# Tuning a minibinder against a VapC family toxin

The target is a VapC family toxin from a Euryarchaeota archaeon, the toxic partner in a type II toxin-antitoxin system. The sequence used here may be one domain of the protein.

Target sequence: MPADPATRGLGGEPLEICIGEESQGKPRSRTRGRGLIEVLDTRFFIEHFFSSDPPVREATRNRIQELRRRKEGVVPLIVIAEFTDQACRFAGRREAEAKAEAIVESGLQIRPLDPTMAVAAGCLRCTNRHVPLADCIIATVADSLGGRVVSDDSHFKQLRGIRVSWL

The starting design is a 74-residue minibinder: NPDDDDFVDALLDPDQSLEEIAAAIRRIERELARLAALAPQGLTPEQRARRARLGRLLGHAQRQYREKREAEQQ

Computed backbone of the complex, before any changes:
């Protein structure tokens, strides 16, 4: 059953009815390309560099390698800024800059915010006032690419139509 | 040594070995040399920004190498 594109913006997926879709909570497979684009949130890099749990660091390392090989990993440019700020608090400015620049050189696709996505993110924030603007931007990037957000941040679960998963 | 696949992993991997850091250093030096060979014809703004970033990453990688080597000698 066709869905109205205007109602499917960032929060429009609940109105979209796809052949074979079941109950809520199961993402519909509307993406038709190879594999699924994964948009890495700041939390991913914080855990990658600073988690004290070796299985977590192994999981993030393996995910970066696979996403880079498949060219399916995306880092929104705002994640670089947010990561640098948080890493600076953990380890100081020099270490934060080094790690942030390593992410830029990682082979993952660094995605700046274009005007269309900027407006969409603002609209998303307008209807979800408890969700930080940065998370709305990250979600908008993922939605525009037909991908999912990789994050353990519960804010993304509050955004209807946004696919999110963790390690 | 064919260390191309190690470049990004060594820069991002918090558990990297001395050998992995050394491979990253060699890869960064290769990329800087490639940019230096292009510089007489003029680098684009993007190429100049990358040269600056790679220079900073080289310094950090060299520091990581020295610190890890010294730690392993204890």
């Amino acid at each position: 059953m066709p869905a109205d594109p205007a109602t499917r913006g960032l929060g429009g997926e609940p109105l979209e009815i796809c052949i074979g879709e079941e109950s809520q909570g199961k993402p519909r497979s509307r993406t038709r390309g190879r594999g699924l684009i994964e948009v890495l949130d700041t939390r991913f890099f914080i855990e990658h560099f600073f988690s004290s749990d070796p299985p977590v660091r192994e999981a993030t390392r393996n995910r970066i390698q696979e996403l880079r090989r498949r060219k399916e990993g995306v880092v929104p440019l705002i994640v670089i800024a947010e990561f640098t700020d948080q890493a600076c608090r953990f380890a100081g400015r020099r270490e934060a800059e080094a790690k942030a620049e390593a992410i830029v050189e990682s082979g993952l696709q660094i995605r700046p915010l274009d005007p269309t996505m900027a407006v969409a993110a603002g609209c998303l924030r307008c209807t979800n006032r408890h969700v930080p603007l940065a998370d709305c931007i990250i979600a908008t990037v993922a939605d525009s690419l037909g991908g999912r957000v990789v994050s353990d941040d519960s804010h993304f679960k509050q955004l209807r139509g946004i696919r999110v998963s963790w390690l | 040594n064919p260390d191309d696949d190690d470049f990004v992993d060594a820069l991002l991997d918090p558990d990297q070995s001395l050998e992995e850091i050394a491979a990253a250093i060699r890869r960064i030096e290769r990329e800087l040399a490639r940019l230096a060979a292009l510089a007489p014809q003029g680098l684009t703004p993007e190429q100049r920004a990358r040269r600056a970033r790679l220079g900073r990453l080289l310094g950090h990688a060299q520091r990581q190498y020295r610190e890890k080597r010294e730690a392993e000698q204890q």

The site is mostly helical. One side presents the target's H48, R57, I64, Q65 and R68, and the other runs from R94 to the loop at S106. The binder's first helix and the loop after it meet the H48 side and reach A102, I103 and S106, while its third helix lies along the stretch from R94 to E105.

All structures and binding effects here are computed, and only experiments could confirm them. Each round mutates the reference, meaning the best design so far, and is compared with it. Mutated positions always belong to the binder.

## Round 1: L to I at position 54

Does L to I at position 54 gain or lose affinity relative to the reference? It is predicted to gain affinity.

The binder's L54, in the third helix, rests against the target's E105, and isoleucine does the same. Elsewhere, the binder's V8 loses touch with the target's S106. The two isomers differ in where they branch, so a subtle change of fit is possible, but the contacts do not explain the gain. I54 is carried forward.

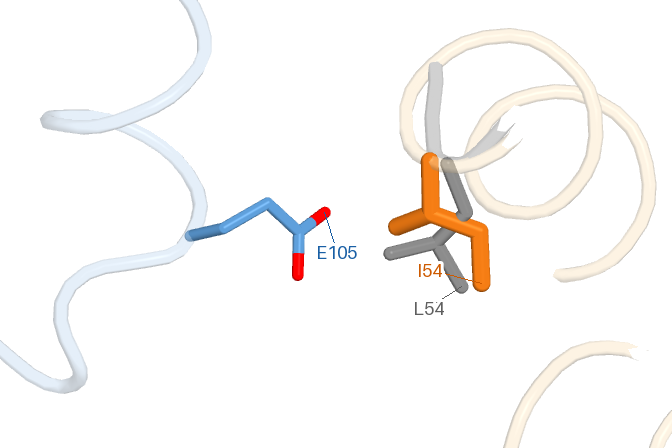
L to I at position 54 beside the target's E105, with the old side chain gray, the new one orange and target residues blue. Only one of the repeated predictions is pictured each time, with dashes for its possible hydrogen bonds; the discussion ignores those that don't recur across predictions.

## Round 2: H to I at position 60 and Q to M at position 64

Are H to I at position 60 and Q to M at position 64 bad news for binding? No, good news: predicted binding rises.

Both sit in the third helix. H60 touches the target's A98, whereas I60 lies against E101 and A102. Q64 hydrogen-bonds to the target's E95, whereas M64 settles on A98 and K99. Alanines and the carbon stems of charged residues offer a nonpolar surface, which plausibly suits the new side chains.

The pose also shifts. The binder's D5 gains a salt bridge to the target's R68, its V8 returns to S106, and its R53 hydrogen-bonds to the backbone of E105. The binder's R50 lets go of E105, and its R53 leaves E101. Neither mutation can take the credit alone, and both enter the reference.

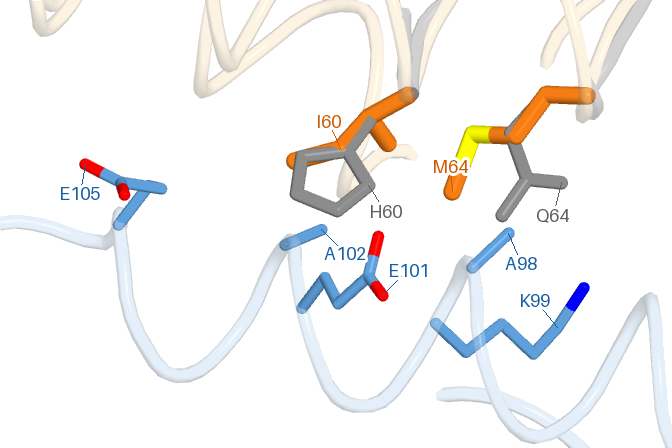
H to I at position 60 and Q to M at position 64, with the old binder laid onto the new pose, near the target's A98, K99, E101, A102 and E105.

## Round 3: L to P at position 12 and P to I at position 14

Are L to P at position 12 and P to I at position 14 expected to enhance or reduce affinity? They are expected to reduce it sharply.

In the reference, L12 of the first helix nestles against the target's A102, I103 and S106, and its backbone hydrogen-bonds to H48. P14, in the following loop, rests on the target's H48, F49 and R57. The variant cannot be placed on the target with confidence, so its contacts are unknown. Proline may distort the helix while isoleucine loosens the loop, but the two effects cannot be separated. The reference stays.

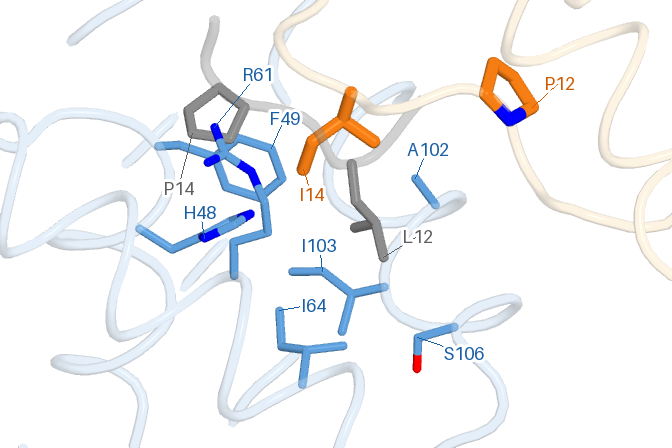
L to P at position 12 and P to I at position 14, laid onto the earlier design's pose, near the target's H48, F49, A102, I103 and S106.

## Round 4: L to H at position 57

True or false: L to H at position 57 strengthens binding to the target. False; modelled binding gets much weaker.

Leucine and histidine both lie against the target's E105 from the third helix. The losses appear elsewhere: the binder's D5 no longer leans on the target's R68, its L12 leaves I103, and its R53 loses the hydrogen bond to the E105 backbone. A flat, polar ring probably fits less well than leucine and unsettles the surrounding interface. L57 is kept.

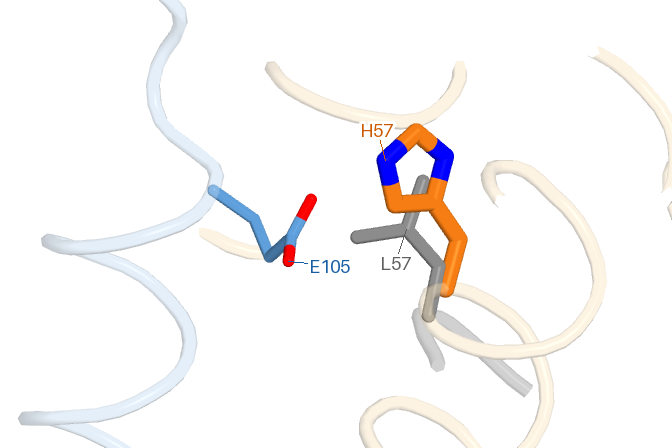
L to H at position 57 beside the target's E105.

## Round 5: N to R at position 1 and R to Y at position 56

What do N to R at position 1 and R to Y at position 56 do to the strength of the complex? They are predicted to weaken it greatly.

Position 1, at the binder's tip, makes no lasting target contact with either residue. R56, in the third helix, forms a salt bridge with the target's E105. Tyrosine still touches that glutamate but cannot pair with its charge. The lost bridge is the likelier cause, though the pair does not isolate it. Neither mutation is kept.

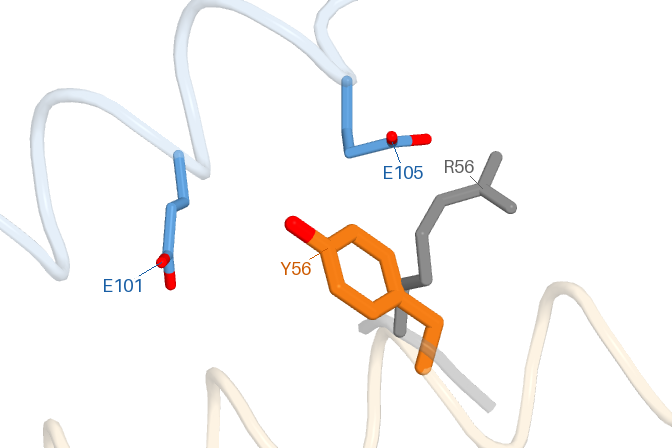
R to Y at position 56 near the target's E101 and E105.

## Round 6: I to V at position 60

If I to V at position 60 were made, would the binder lose grip on the target? Yes, its grip is predicted to loosen.

Valine reaches the same target residues as isoleucine, E101 and A102, but is one carbon smaller. The binder's L12 also loses contact with the target's I103. The shorter side chain probably fills the space less completely, so an unchanged set of neighbours need not mean an equal fit. I60 stays.

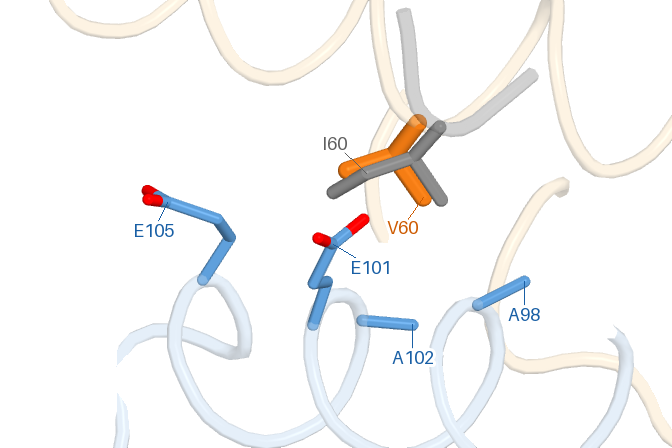
I to V at position 60 near the target's A98, E101, A102 and E105.

## Round 7: I to S at position 60

Does I to S at position 60 gain or lose affinity relative to the reference? It loses a great deal of predicted affinity.

Serine trades isoleucine's packing against the target's E101 and A102 for a hydrogen bond to E101. The binder's L12 again leaves the target's I103, and its M64 leaves A98. Taken with valine, this suggests that position 60 needs nonpolar bulk, for which a hydrogen bond is a poor substitute. The reference is unchanged.

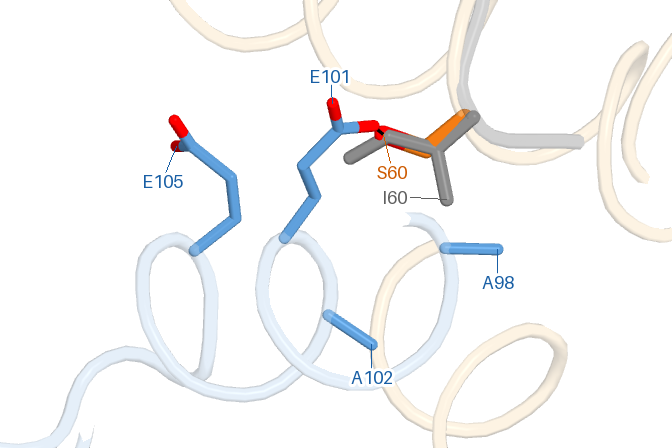
I to S at position 60 near the target's A98, E101, A102 and E105.

## Round 8: N to S at position 1 and R to A at position 53

Do N to S at position 1 and R to A at position 53 spell trouble for binding? Yes, computed binding suffers badly.

Position 1 again has no stable partner on the target. R53, in the third helix, holds the target's E105 through both a salt bridge and a hydrogen bond to its backbone, and alanine can offer neither. The binder's I60 picks up contact with E105 while its V8 loses it. Removing the arginine is the natural suspect, but this round alone cannot assign blame. Both mutations are dropped.

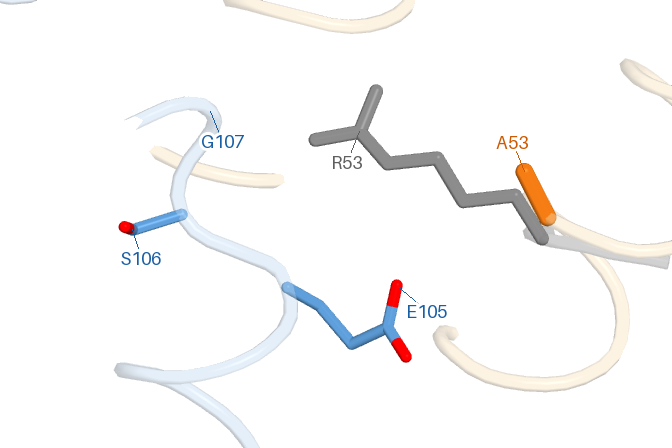
R to A at position 53 near the target's E105, S106 and G107.

## Round 9: G to N at position 59 and E to I at position 67

Should G to N at position 59 and E to I at position 67 enhance or reduce affinity? They are expected to enhance it.

Both lie in the third helix. Position 59 has no persistent target contact before or after. At position 67, glutamate and isoleucine both rest on the target's R94, and in the variant the binder's E70 gains a salt bridge to that arginine. Isoleucine may cushion the arginine's stem while E70 meets its charge, and replacing flexible glycine may steady the helix. The gain belongs to the pair, and both join the reference.

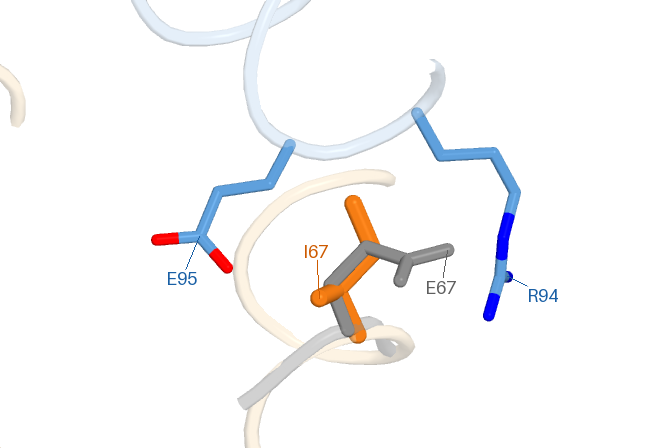
E to I at position 67 near the target's R94 and E95.

## Round 10: V to A at position 8 and D to E at position 15

True or false: V to A at position 8 and D to E at position 15 strengthen binding. False; predicted binding is essentially unchanged.

V8, in the first helix, touches the target's E105 and S106, while alanine reaches only S106. In the loop, E15 preserves the salt bridge that D15 makes with the target's R57 and also lies against it. Both changes may be mild, or they may offset each other. The reference keeps V8 and D15.

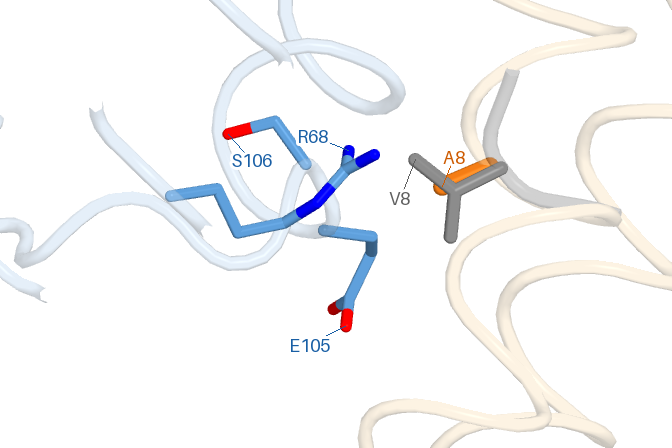
V to A at position 8 near the target's R68, E105 and S106.

## Round 11: R to V at position 66

What does R to V at position 66 do to the strength of the complex? Nothing notable, according to the prediction.

The binder's R66, in the third helix, sits close to the target's R94, positive charge beside positive charge. Valine removes that pairing but only grazes R94. Any repulsion is probably small, perhaps because long, exposed side chains can bend apart. R66 stays.

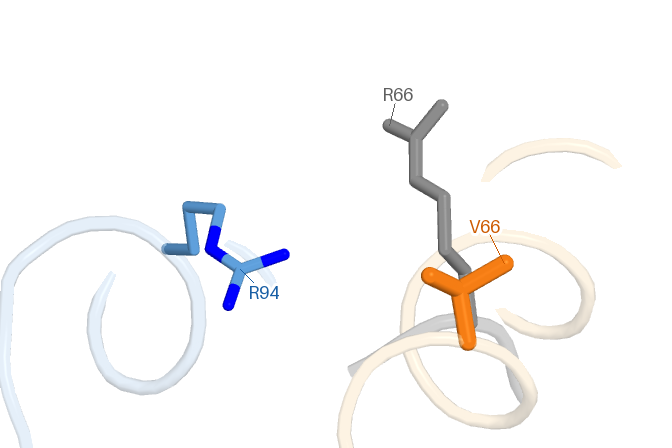
R to V at position 66 beside the target's R94.

## Round 12: D to N at position 5

With D to N at position 5, would the binder lose grip on the target? No, its modelled grip stays about the same.

D5, in the first helix, touches the target's R68 and forms a salt bridge with it. Asparagine keeps the contact without the charge. The bridge seems to add little, possibly because the binder's D9 also pairs with R68. The mutation is not adopted.

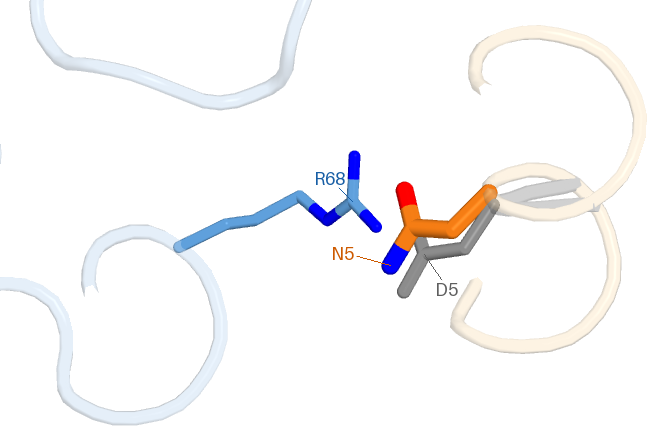
D to N at position 5 beside the target's R68.

## Round 13: R to A at position 53

Does R to A at position 53, on its own, gain or lose affinity? It is predicted to lose affinity.

The salt bridge and backbone hydrogen bond to the target's E105 disappear again. The binder's I60 gains contact with E105, and its D5 stops leaning on the target's R68. This time the loss can be traced to removing R53. It is milder than in round 8, but the reference has changed since then, so the difference cannot be pinned on position 1. R53 is retained.

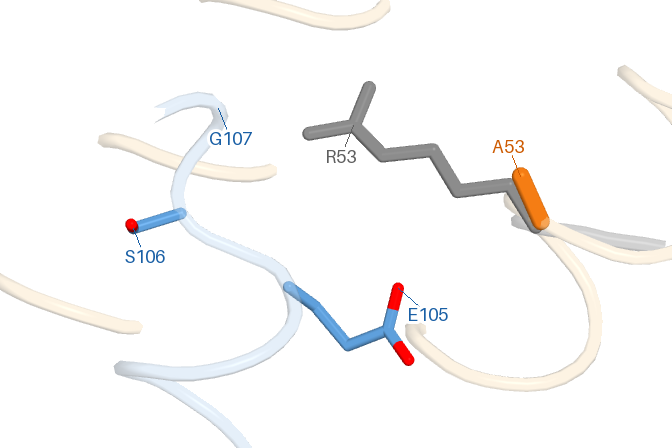
R to A at position 53 near the target's E105, S106 and G107.

## Round 14: S to T at position 17

Is S to T at position 17 bad news for binding? No, the prediction is neutral.

Neither residue makes lasting contact with the target from this loop position. Threonine keeps the hydroxyl and adds only a methyl group, which presumably leaves the interface undisturbed. The reference keeps S17.

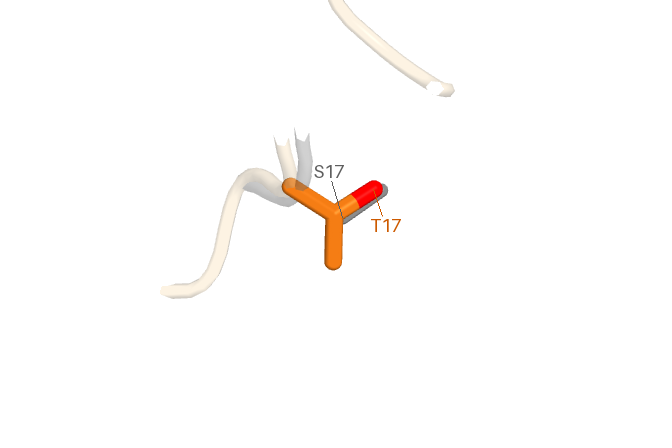
S to T at position 17, with no target residue close enough to be drawn.

## Round 15: I to R at position 67

Is I to R at position 67 expected to enhance or reduce affinity? It is expected to reduce it.

Isoleucine rests on the target's R94, whereas arginine merely brushes A91 and E95. The binder's E70 also loses its salt bridge to R94. Glutamate and isoleucine can both sit against that arginine, so the new positive charge may be pushed away. Since the same pairing seems harmless at position 66, the lost packing and bridge may matter more than repulsion itself. I67 stays.

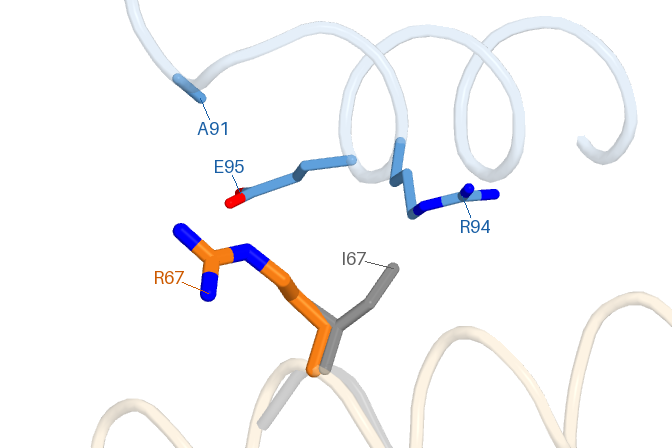
I to R at position 67 near the target's A91, R94 and E95.

## Round 16: D to N at position 5 and A to G at position 52

True or false: D to N at position 5 and A to G at position 52 strengthen binding. False; computed binding hardly changes.

N5 once more touches the target's R68 without a salt bridge. Position 52, in the third helix, has no regular target contact as alanine or glycine. Glycine often destabilizes helices, but no cost is evident here. Neither mutation is carried forward.

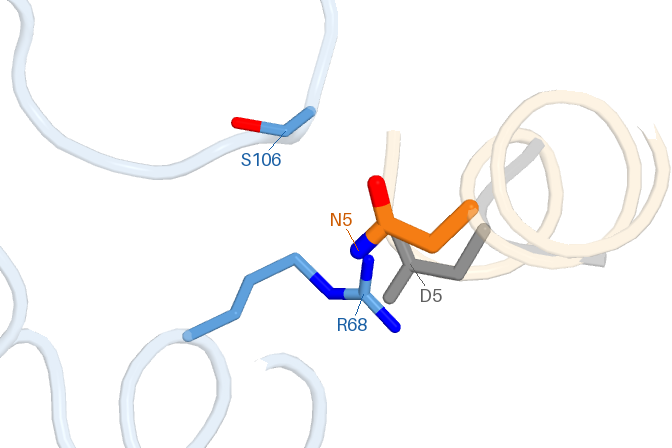
D to N at position 5 near the target's R68 and S106.

## Round 17: L to V at position 12 and D to Q at position 15

What do L to V at position 12 and D to Q at position 15 do to the strength of the complex? They weaken it severely in the prediction.

V12 keeps the backbone hydrogen bond to the target's H48 and the contact with A102, but falls short of I103 and S106. Q15 touches the target's R57 without the salt bridge that aspartate makes. Lost nonpolar reach and lost charge are both plausible causes, and their shares are unknown. The reference stands.

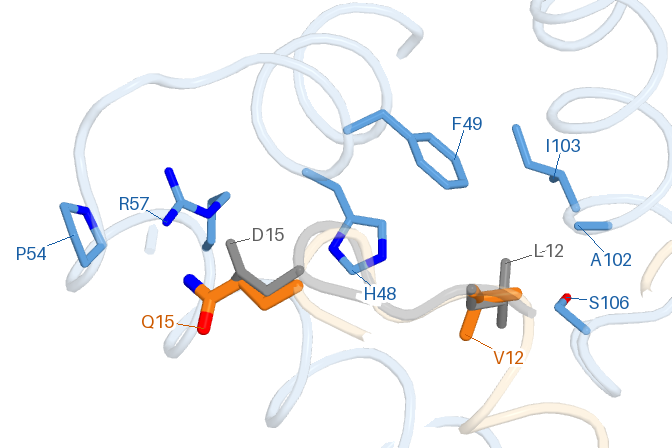
L to V at position 12 and D to Q at position 15 near the target's H48, R57, A102, I103 and S106.

## The final design

The best design overall is the reference from round 9, which carries I54, N59, I60, M64 and I67. It is predicted to bind far better than the start, and its interface is modelled with confidence.

Final sequence: NPDDDDFVDALLDPDQSLEEIAAAIRRIERELARLAALAPQGLTPEQRARRARIGRLLNIAQRMYRIKREAEQQ

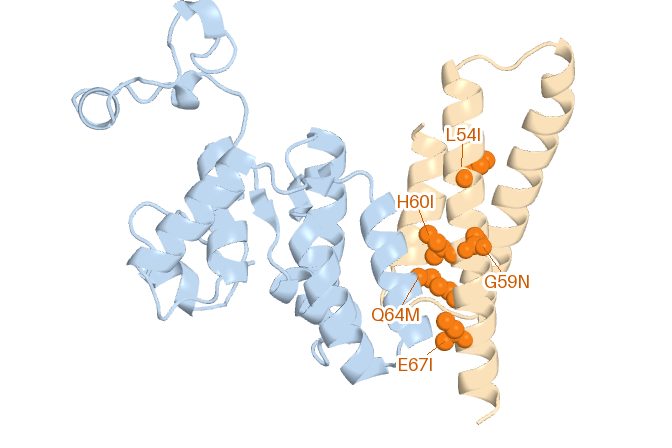
The whole final complex, with the target pale blue, the binder pale orange and the side chains that differ from the start shown as orange spheres.

## What this target wants from a binder

The predictions favor sizeable nonpolar side chains along the binder's third helix: leucine at 57 against the target's E105, isoleucine at 60 over A98, E101 and A102, and isoleucine at 67 on R94. Isoleucine is also favored at 54, and the binder's M64 covers the target's A98 and K99, though it is only tested alongside I60.

Around that strip, they favor complementary charges. The binder's R53 has the clearest support, holding the target's E105 together with R56, while its R63 pairs with E101 and its E70 with R94. Across the site, the favored design has L12 reaching the target's A102, I103 and S106, P14 against H48 and F49, and an acidic residue at 15 facing R57. The evidence for these three positions and for R56 comes from paired mutations.

The predictions argue against a smaller or polar residue at 60, histidine at 57, alanine at 53, arginine at 67, and disturbing L12 together with its neighbouring loop. Binder positions 5, 8, 17, 52 and 66 appear to tolerate the substitutions tried.